Side-chain substitutions in a minibinder against a RES domain-containing protein

The starting design was a 90-residue helical minibinder, placed against a RES domain-containing protein from the Bacteroidota/Chlorobiota group.

Target sequence: MRVFRIEREKYLKTTLRGVGAALTDGFRWNSLNTYLVYTSESRALATLEIAVHLDLSEDLPTDRFYVEIDIPDSIEIAELRLEDLPNGWDAKPPILETQYIGDDFVRGHSAAVLKVPSSIVPFEYNYLINPGHRDASKISVVSKTPMVFDQRIGQSKHRR

Starting binder sequence: GRRGLDMLEAMEERARKGLEEVMRMDLPEEIKELAEELMKYAPESLRVLAVATKSFDELREARSASPEERERIFREVLRRGREALEREKR

This is the structural model for those sequences.
């Protein structure tokens, strides 16, 4: 299957290492020092996941790429279903319990990929890749395409 | 093809192994009692299971922590665990 993430140009070569999530507070499915690669089922979902964290009153970034990633069909995918999640799993900011769940997923090594609901678009899914899993080496980047934000996404009354 | 791995079953199995390890450690009795009570409710509550897994990881890491850091870990484990259990017992 194909999944997608958005990455800064200077980090493209290391995009499957999960460094950004490990070093940044505030991710939904991991705590600090847990290496996890966030991907989305589509480029559109990946765009929305990034857009909600941008200061839209500032100039939009111009150094981003869509990264297309292949997850071979032989890779087992663990799933957390919406009905199994604790109340508040989609809160802003994230609750600690979803971070603990993702931390456990990474330490457990039972699967390379965890399918989770998107907190932004109902019935769409993000795919979290454990870079430390033995099967992670079978997951690969297959294309990189420059990303251009449509200026209407960041439009305020003083822009146009 | 793709199969749904039961994440909850796998997470619970890891937590049960974590409890076994915690019970063999030299820890305050209050911590061991909390660990057992968390695992009593964990099969029925993902919130409690998540708290249990985090707490057991922290307790294992405390073995290599300074005395001051170990005390901080114990206080947080007790606070967080008691809060989770109180919500379940309502």
């Amino acid at each position: 299957m194909r999944v997608f993430r958005i990455e800064r140009e200077k980090y493209l070569k290391t995009t499957l290492r999960g460094v950004g999530a490990a070093l940044t507070d505030g991710f939904r499915w991991n705590s600090l020092n847990t290496y996890l690669v966030y991907t989305s089922e589509s480029r559109a979902l990946a765009t929305l996941e990034i857009a909600v964290h941008l200061d839209l009153s500032e100039d939009l970034p111009t150094d981003r790429f869509y990264v297309e990633i292949d997850i071979p069909d032989s890779i087992e995918i663990a799933e957390l279903r919406l009905e199994d999640l604790p109340n508040g799993w989609d809160a802003k900011p994230p609750i600690l319990e979803t971070q603990y769940i993702g931390d456990d997923f990474v330490r457990g090594h039972s699967a390379a990929v965890l399918k989770v609901p998107s907190s932004i678009v109902p019935f769409e899914y993000n795919y979290l890749i454990n870079p430390g899993h033995r099967d992670a080496s079978k997951i690969s980047v297959v294309s990189k395409t420059p990303m251009v934000f449509d200026q209407r996404i960041g439009q305020s009354k003083h822009r146009r | 093809g793709r199969r749904g791995l039961d994440m909850l079953e796998a997470m619970e199995e890891r937590a049960r192994k974590g409890l076994e390890e915690v019970m063999r450690m030299d820890l305050p009795e209050e911590i061991k009692e909390l660990a057992e009570e968390l695992m009593k409710y964990a099969p029925e509550s993902l919130r409690v299971l998540a708290v249990a897994t985090k707490s057991f990881d922290e307790l294992r890491e405390a073995r290599s922590a300074s005395p001051e850091e170990r005390e901080r870990i114990f206080r947080e484990v007790l606070r967080r665990g008691r809060e989770a259990l109180e919500r379940e017992k309502r």

The binder's L5, in the N-terminal loop, rested on target A78 and S110. From helix 1, M7 packed against target L80, F105 and L114, L8 against D84, and M11 against I101 and D104, while R14 formed a salt bridge with D104. Helix 3 laid L46, R47, A50, K54 and D57 across target P86, E97, Y100, I101 and R107, and R80 reached from helix 4 to target Y100. All structures here were modeled, so every effect on binding is a prediction rather than a measurement.

The first design carried L46T, in helix 3, and was predicted to be very helpful. Leucine had packed on target I101, whereas threonine hydrogen-bonded to the backbone of target D84 and packed on P86. A short side chain with a hydroxyl probably suited the exposed backbone of this loop. Elsewhere, binder M7 gained a backbone hydrogen bond with target E79 and binder R80 a hydrogen bond to target Y100, although binder D6 came close to the like-charged target D84. This design became the running best.

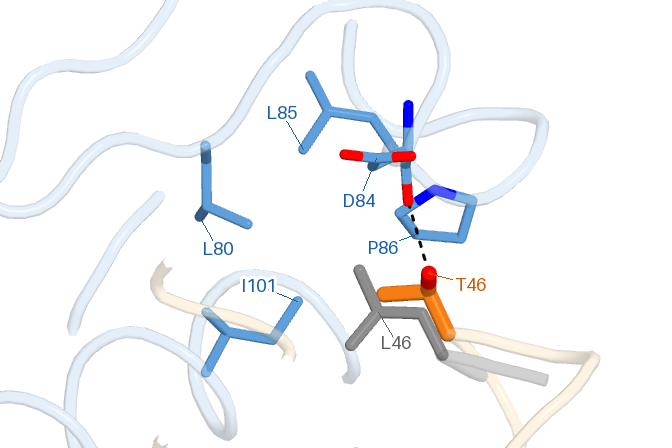
L46T near target D84, P86 and I101, with the old side chain in gray, the new one in orange and target residues in blue. The close-ups each come from a single predicted structure, whose polar contacts are dashed; only those that persist from model to model count as bonds in the text.

R2K, in the N-terminal loop, was about level with the running best by the score. Arginine had only grazed target I77, and lysine found no lasting contact. Binder L5 lost a backbone hydrogen bond with target I77 at no evident cost. The substitution was not kept.

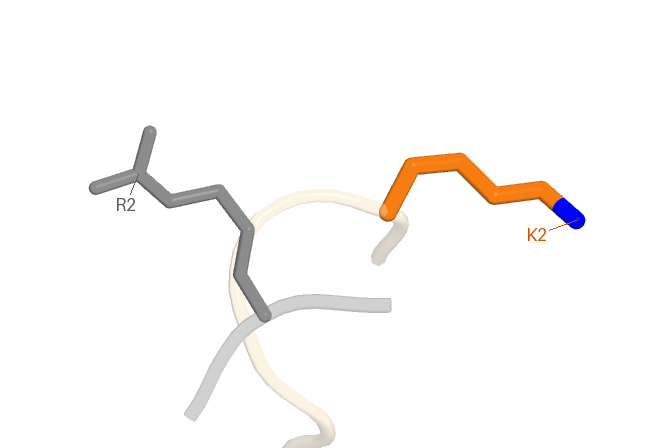
R2K, with the old binder overlaid on the new pose and no target residue near enough to draw.

At the same position, R2M was predicted to be harmless but no help. Methionine brushed target I77 as lightly as arginine had, suggesting that the positive charge contributed little. Arginine stayed.

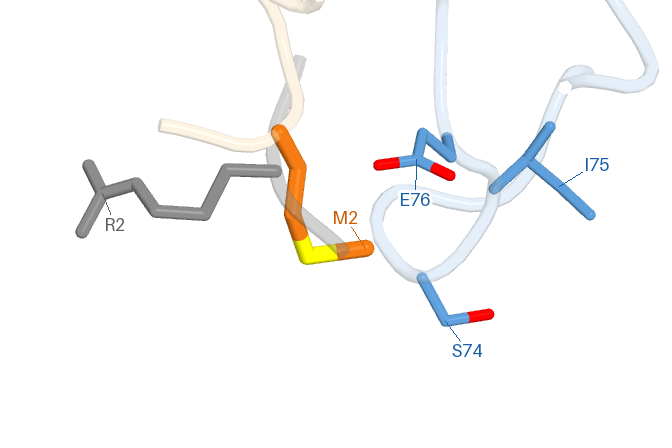
R2M beside target S74, I75 and E76.

For K54M, in helix 3, the predicted effect was strongly negative. Both side chains packed on target Y100, and the methionine design even gained a salt bridge from binder R87 to target E97, so the contacts did not explain the drop. Lysine's charged tip may matter on this acidic stretch of the target. It was retained.

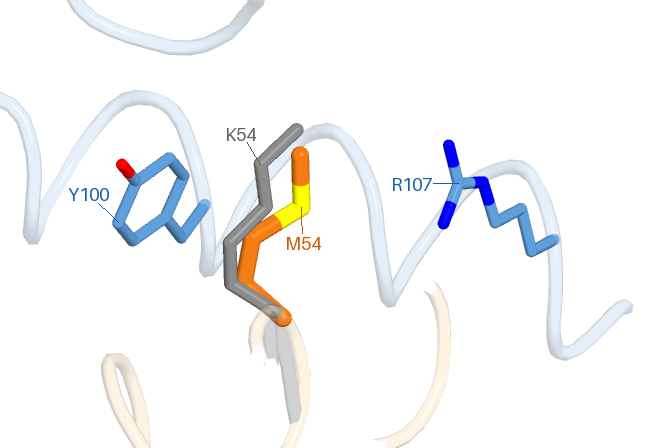
K54M with target Y100 and R107.

R47Y, also in helix 3, was expected to reduce affinity sharply. Arginine had packed on target E97, but with tyrosine the binder could not be placed reliably, leaving no contacts to interpret. Plausibly, a rigid, neutral ring was a poor replacement for a flexible, positive side chain beside a glutamate. The design was dropped.

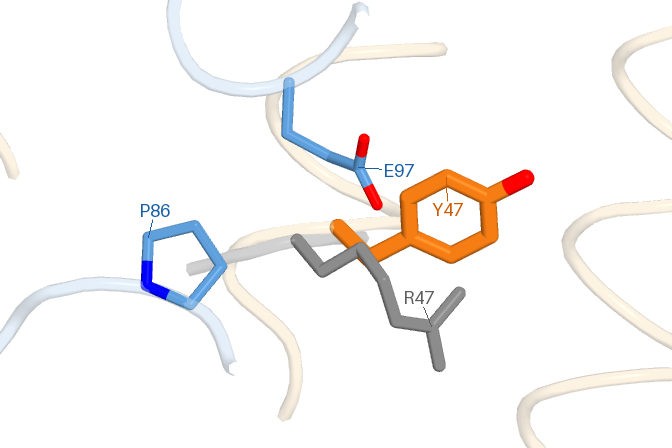
R47Y with target P86 and E97.

Farther along helix 3, D57S was predicted to be helpful. Aspartate had both packed on target R107 and formed a salt bridge with it, and serine kept only the packing. However, the backbone of binder T53 now hydrogen-bonded to R107, while binder M11 lost its contact with target D104. The smaller side chain may have let R107 reach the helix backbone, an arrangement apparently worth more than an exposed ion pair. This design, with T46 and S57, became the running best.

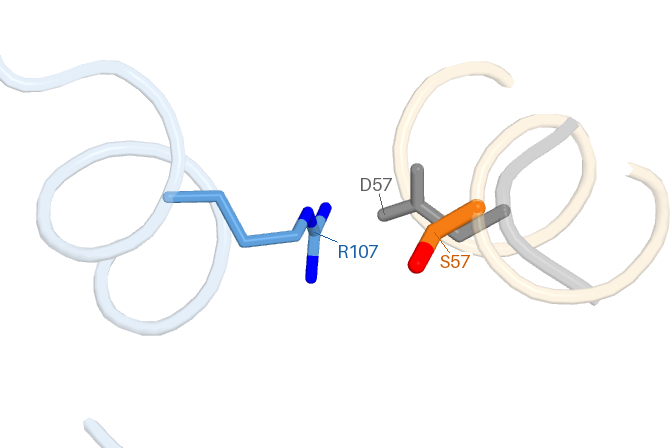
D57S next to target R107.

Changing that serine with S57R gave a design that was inferior by the score. Arginine still packed on target R107, but it put two positive charges together, and the hydrogen bond from the binder's T53 backbone disappeared. Of the three residues tried here, only serine came with that bond, which supported the idea that R107 needed a small, neutral neighbor. Serine stayed.

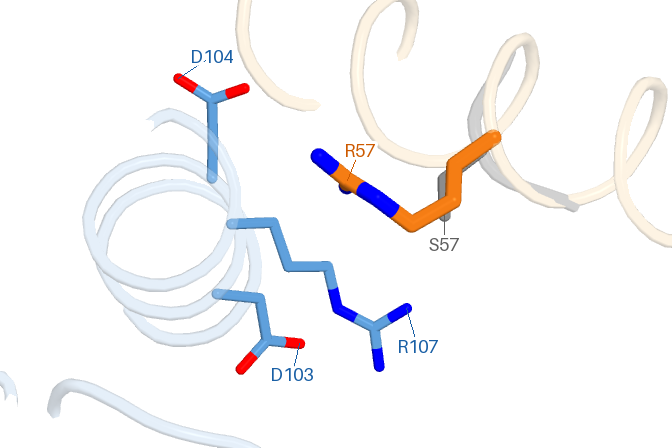
S57R with target D103, D104 and R107.

M7L, in helix 1, was expected to leave affinity about unchanged. Like methionine, leucine packed on target L80, F105 and L114 and kept the backbone hydrogen bond with E79. Binder M11 also regained contact with target D104. The hydrophobic patch seemed to accept either side chain, and the running best kept methionine.

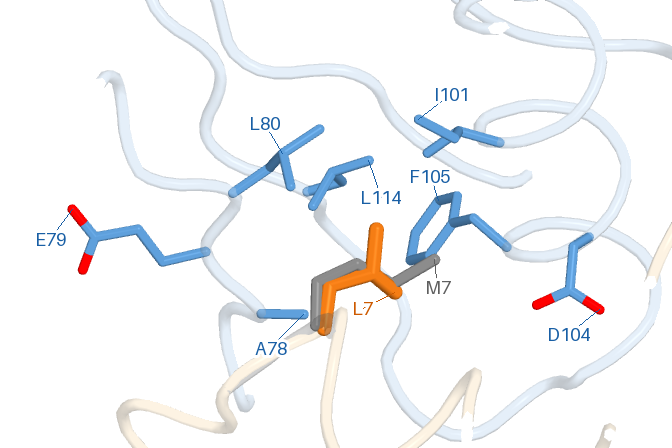
M7L among target E79, L80, F105 and L114.

The predicted effect of D6E, in the loop just before helix 1, was negative. Aspartate had sat near the like-charged target D84. Glutamate remained near it but added a salt bridge to target R81, and binder M11 again touched target D104. These contacts did not account for the loss, though they showed that an extra salt bridge need not improve a design. D6 was retained.

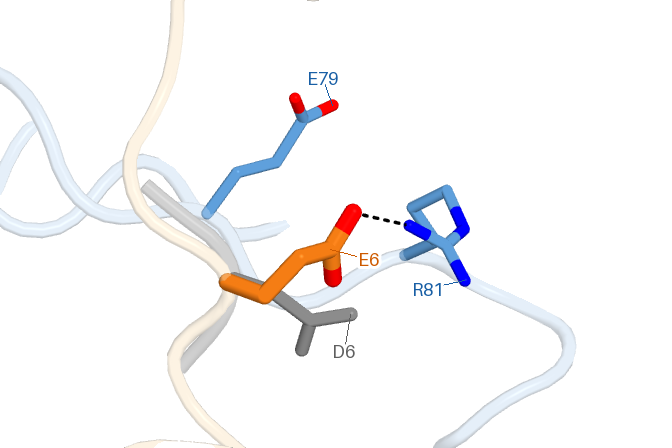
D6E with target E79 and R81.

R2K was then tried on the background that included S57, and its predicted effect was again neutral. The slight touch of arginine on target I77 gave way to no consistent contact, and the running best stood.

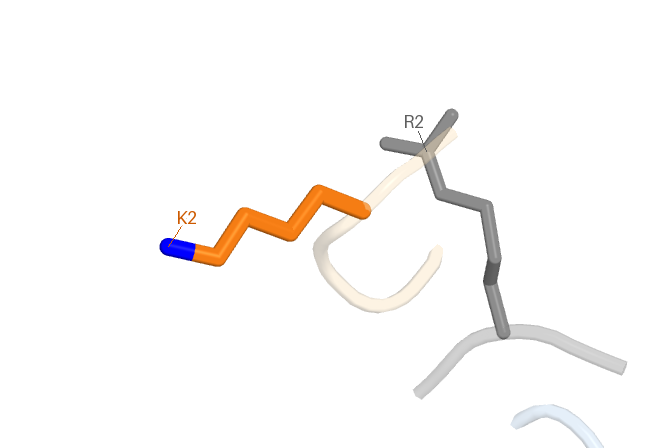
R2K on the S57 background, with the old binder overlaid on the new pose and no target residue within drawing range.

A50F, in helix 3, was predicted to be very harmful. Alanine had nestled against target E97, Y100 and I101, and the phenylalanine design had no dependable binding pose. Most likely the helices met so closely here that a methyl group fitted and a ring could not. Alanine stayed.

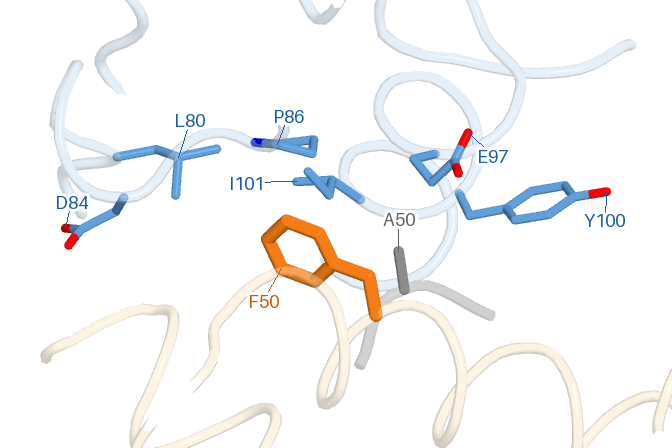
A50F surrounded by target P86, E97, Y100 and I101.

With R3F, in the N-terminal loop, no real change in affinity was expected. Arginine had made no persistent contact, whereas phenylalanine packed on target I77, K115 and Y127. Perhaps the cost of fixing a flexible tail in place offset the new packing. The substitution was not carried forward.

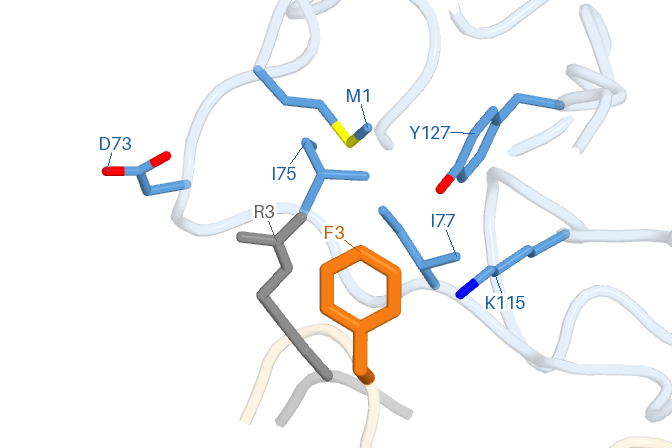
R3F with target I77, K115 and Y127.

R60M, in helix 3, was neither superior nor inferior by the score. Arginine had lain near the like-charged target R107, and methionine removed that pairing without making a stable contact of its own. Binder A50 also lost its packing on target Y100. The repulsion may have been weak at this edge of the interface, and R60 remained.

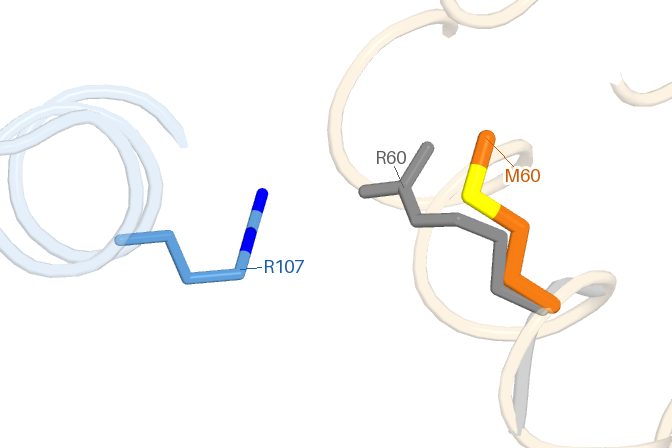
R60M near target R107.

In helix 4, R80W was expected to reduce affinity. Arginine had packed on target Y100 and hydrogen-bonded to it, while tryptophan held no regular contact with the target. Binder M11 picked up target D104, but A50 lost Y100 and the T53 backbone lost its bond to target R107. Arginine's reach and polar tip may therefore have helped to seat helix 3 as well. It was kept.

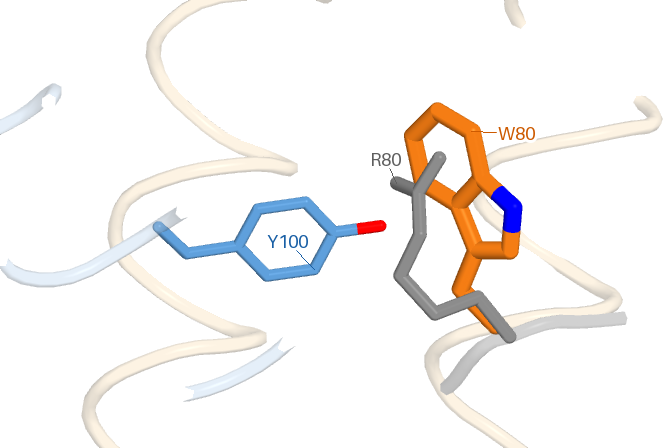
R80W with target Y100.

M11A, in helix 1, came out far inferior by the score. Methionine had packed on target I101, and with alanine no convincing pose emerged. Trimming the side chain probably left a gap over this hydrophobic part of the target helix. The design was discarded.

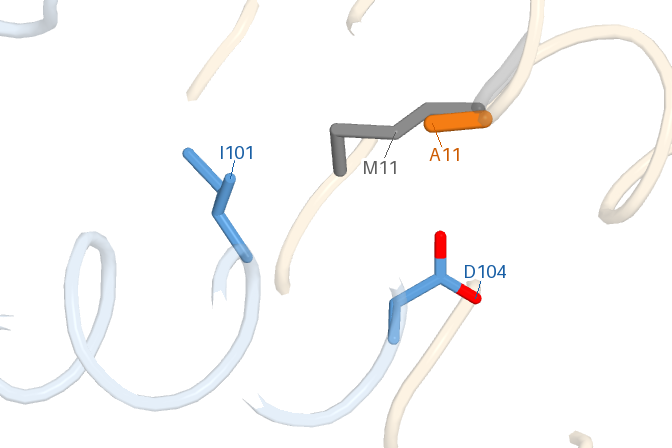
M11A with target I101 and D104.

Back in the N-terminal loop, R2Q was predicted to make little difference. Glutamine traded arginine's faint contact with target I77 for an equally faint one with E76, and it was not adopted.

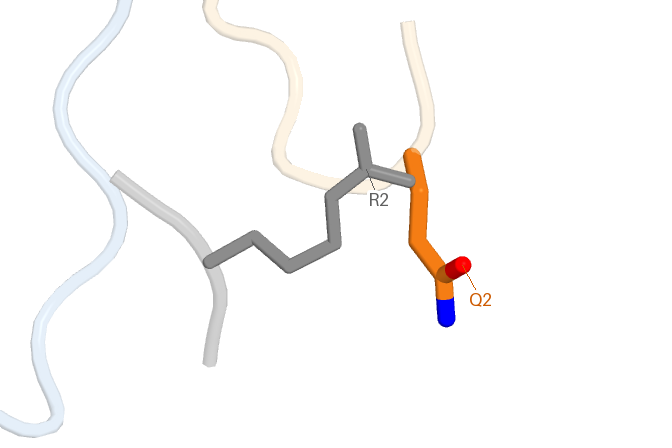
R2Q, with the old binder overlaid on the new pose and no target residue close enough to show.

R2H likewise had a neutral predicted effect. Histidine lost the glancing contact with target I77 and settled on nothing else. Together with lysine, methionine and glutamine, it suggested that position 2 lay outside the working interface. Arginine stayed.

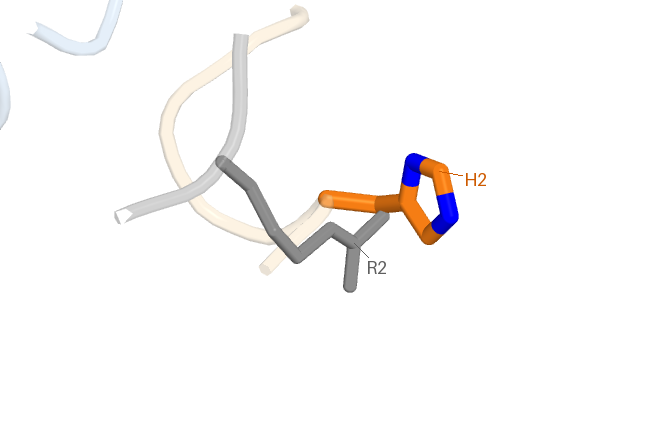
R2H, with the old binder overlaid on the new pose and no target residue lying near enough to appear.

The best design overall carried L46T and D57S. It was far superior to the starting design by the score, and its interface was predicted with confidence.

Final binder sequence: GRRGLDMLEAMEERARKGLEEVMRMDLPEEIKELAEELMKYAPESTRVLAVATKSFSELREARSASPEERERIFREVLRRGREALEREKR

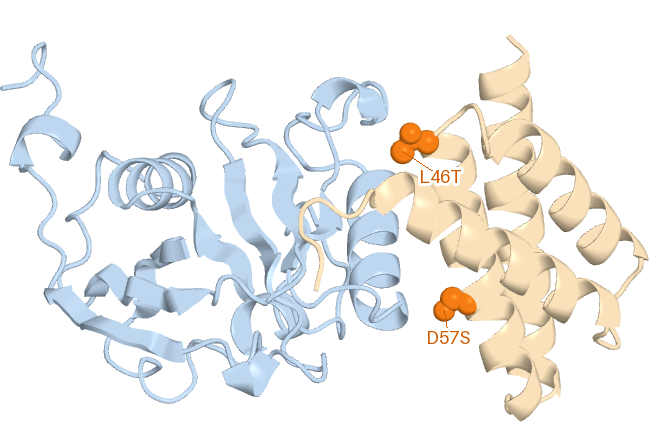
The final complex, with the target in pale blue, the binder in pale orange and the substituted side chains, T46 and S57, as orange spheres.

For this target, the predictions favored hydrophobic cover from helix 1: methionine or leucine at binder position 7 over target L80, F105 and L114, and methionine rather than alanine at position 11 over I101. Binder L5 and M7 also made backbone hydrogen bonds with the target strand at I77 and E79, while L8 packed on target L80 and D84, and R14 paired with target D104. Positions 5, 8 and 14 were never varied, so their preferences remained untested.

On helix 3, the predictions favored small side chains at three places: threonine at 46 to bond with the backbone of target D84, alanine at 50 where the helices met, and serine at 57 beside target R107. Long, basic side chains were preferred around the target's E97 and Y100, namely binder R47, K54 and R80. The changes to avoid were aromatic rings at 47, 50 or 80, methionine at 54, a charged residue at 57, glutamate at 6 and loss of bulk at 11. The substitutions tried at peripheral positions 2, 3 and 60 offered no predicted gain, even when they added packing or removed a like-charge pairing.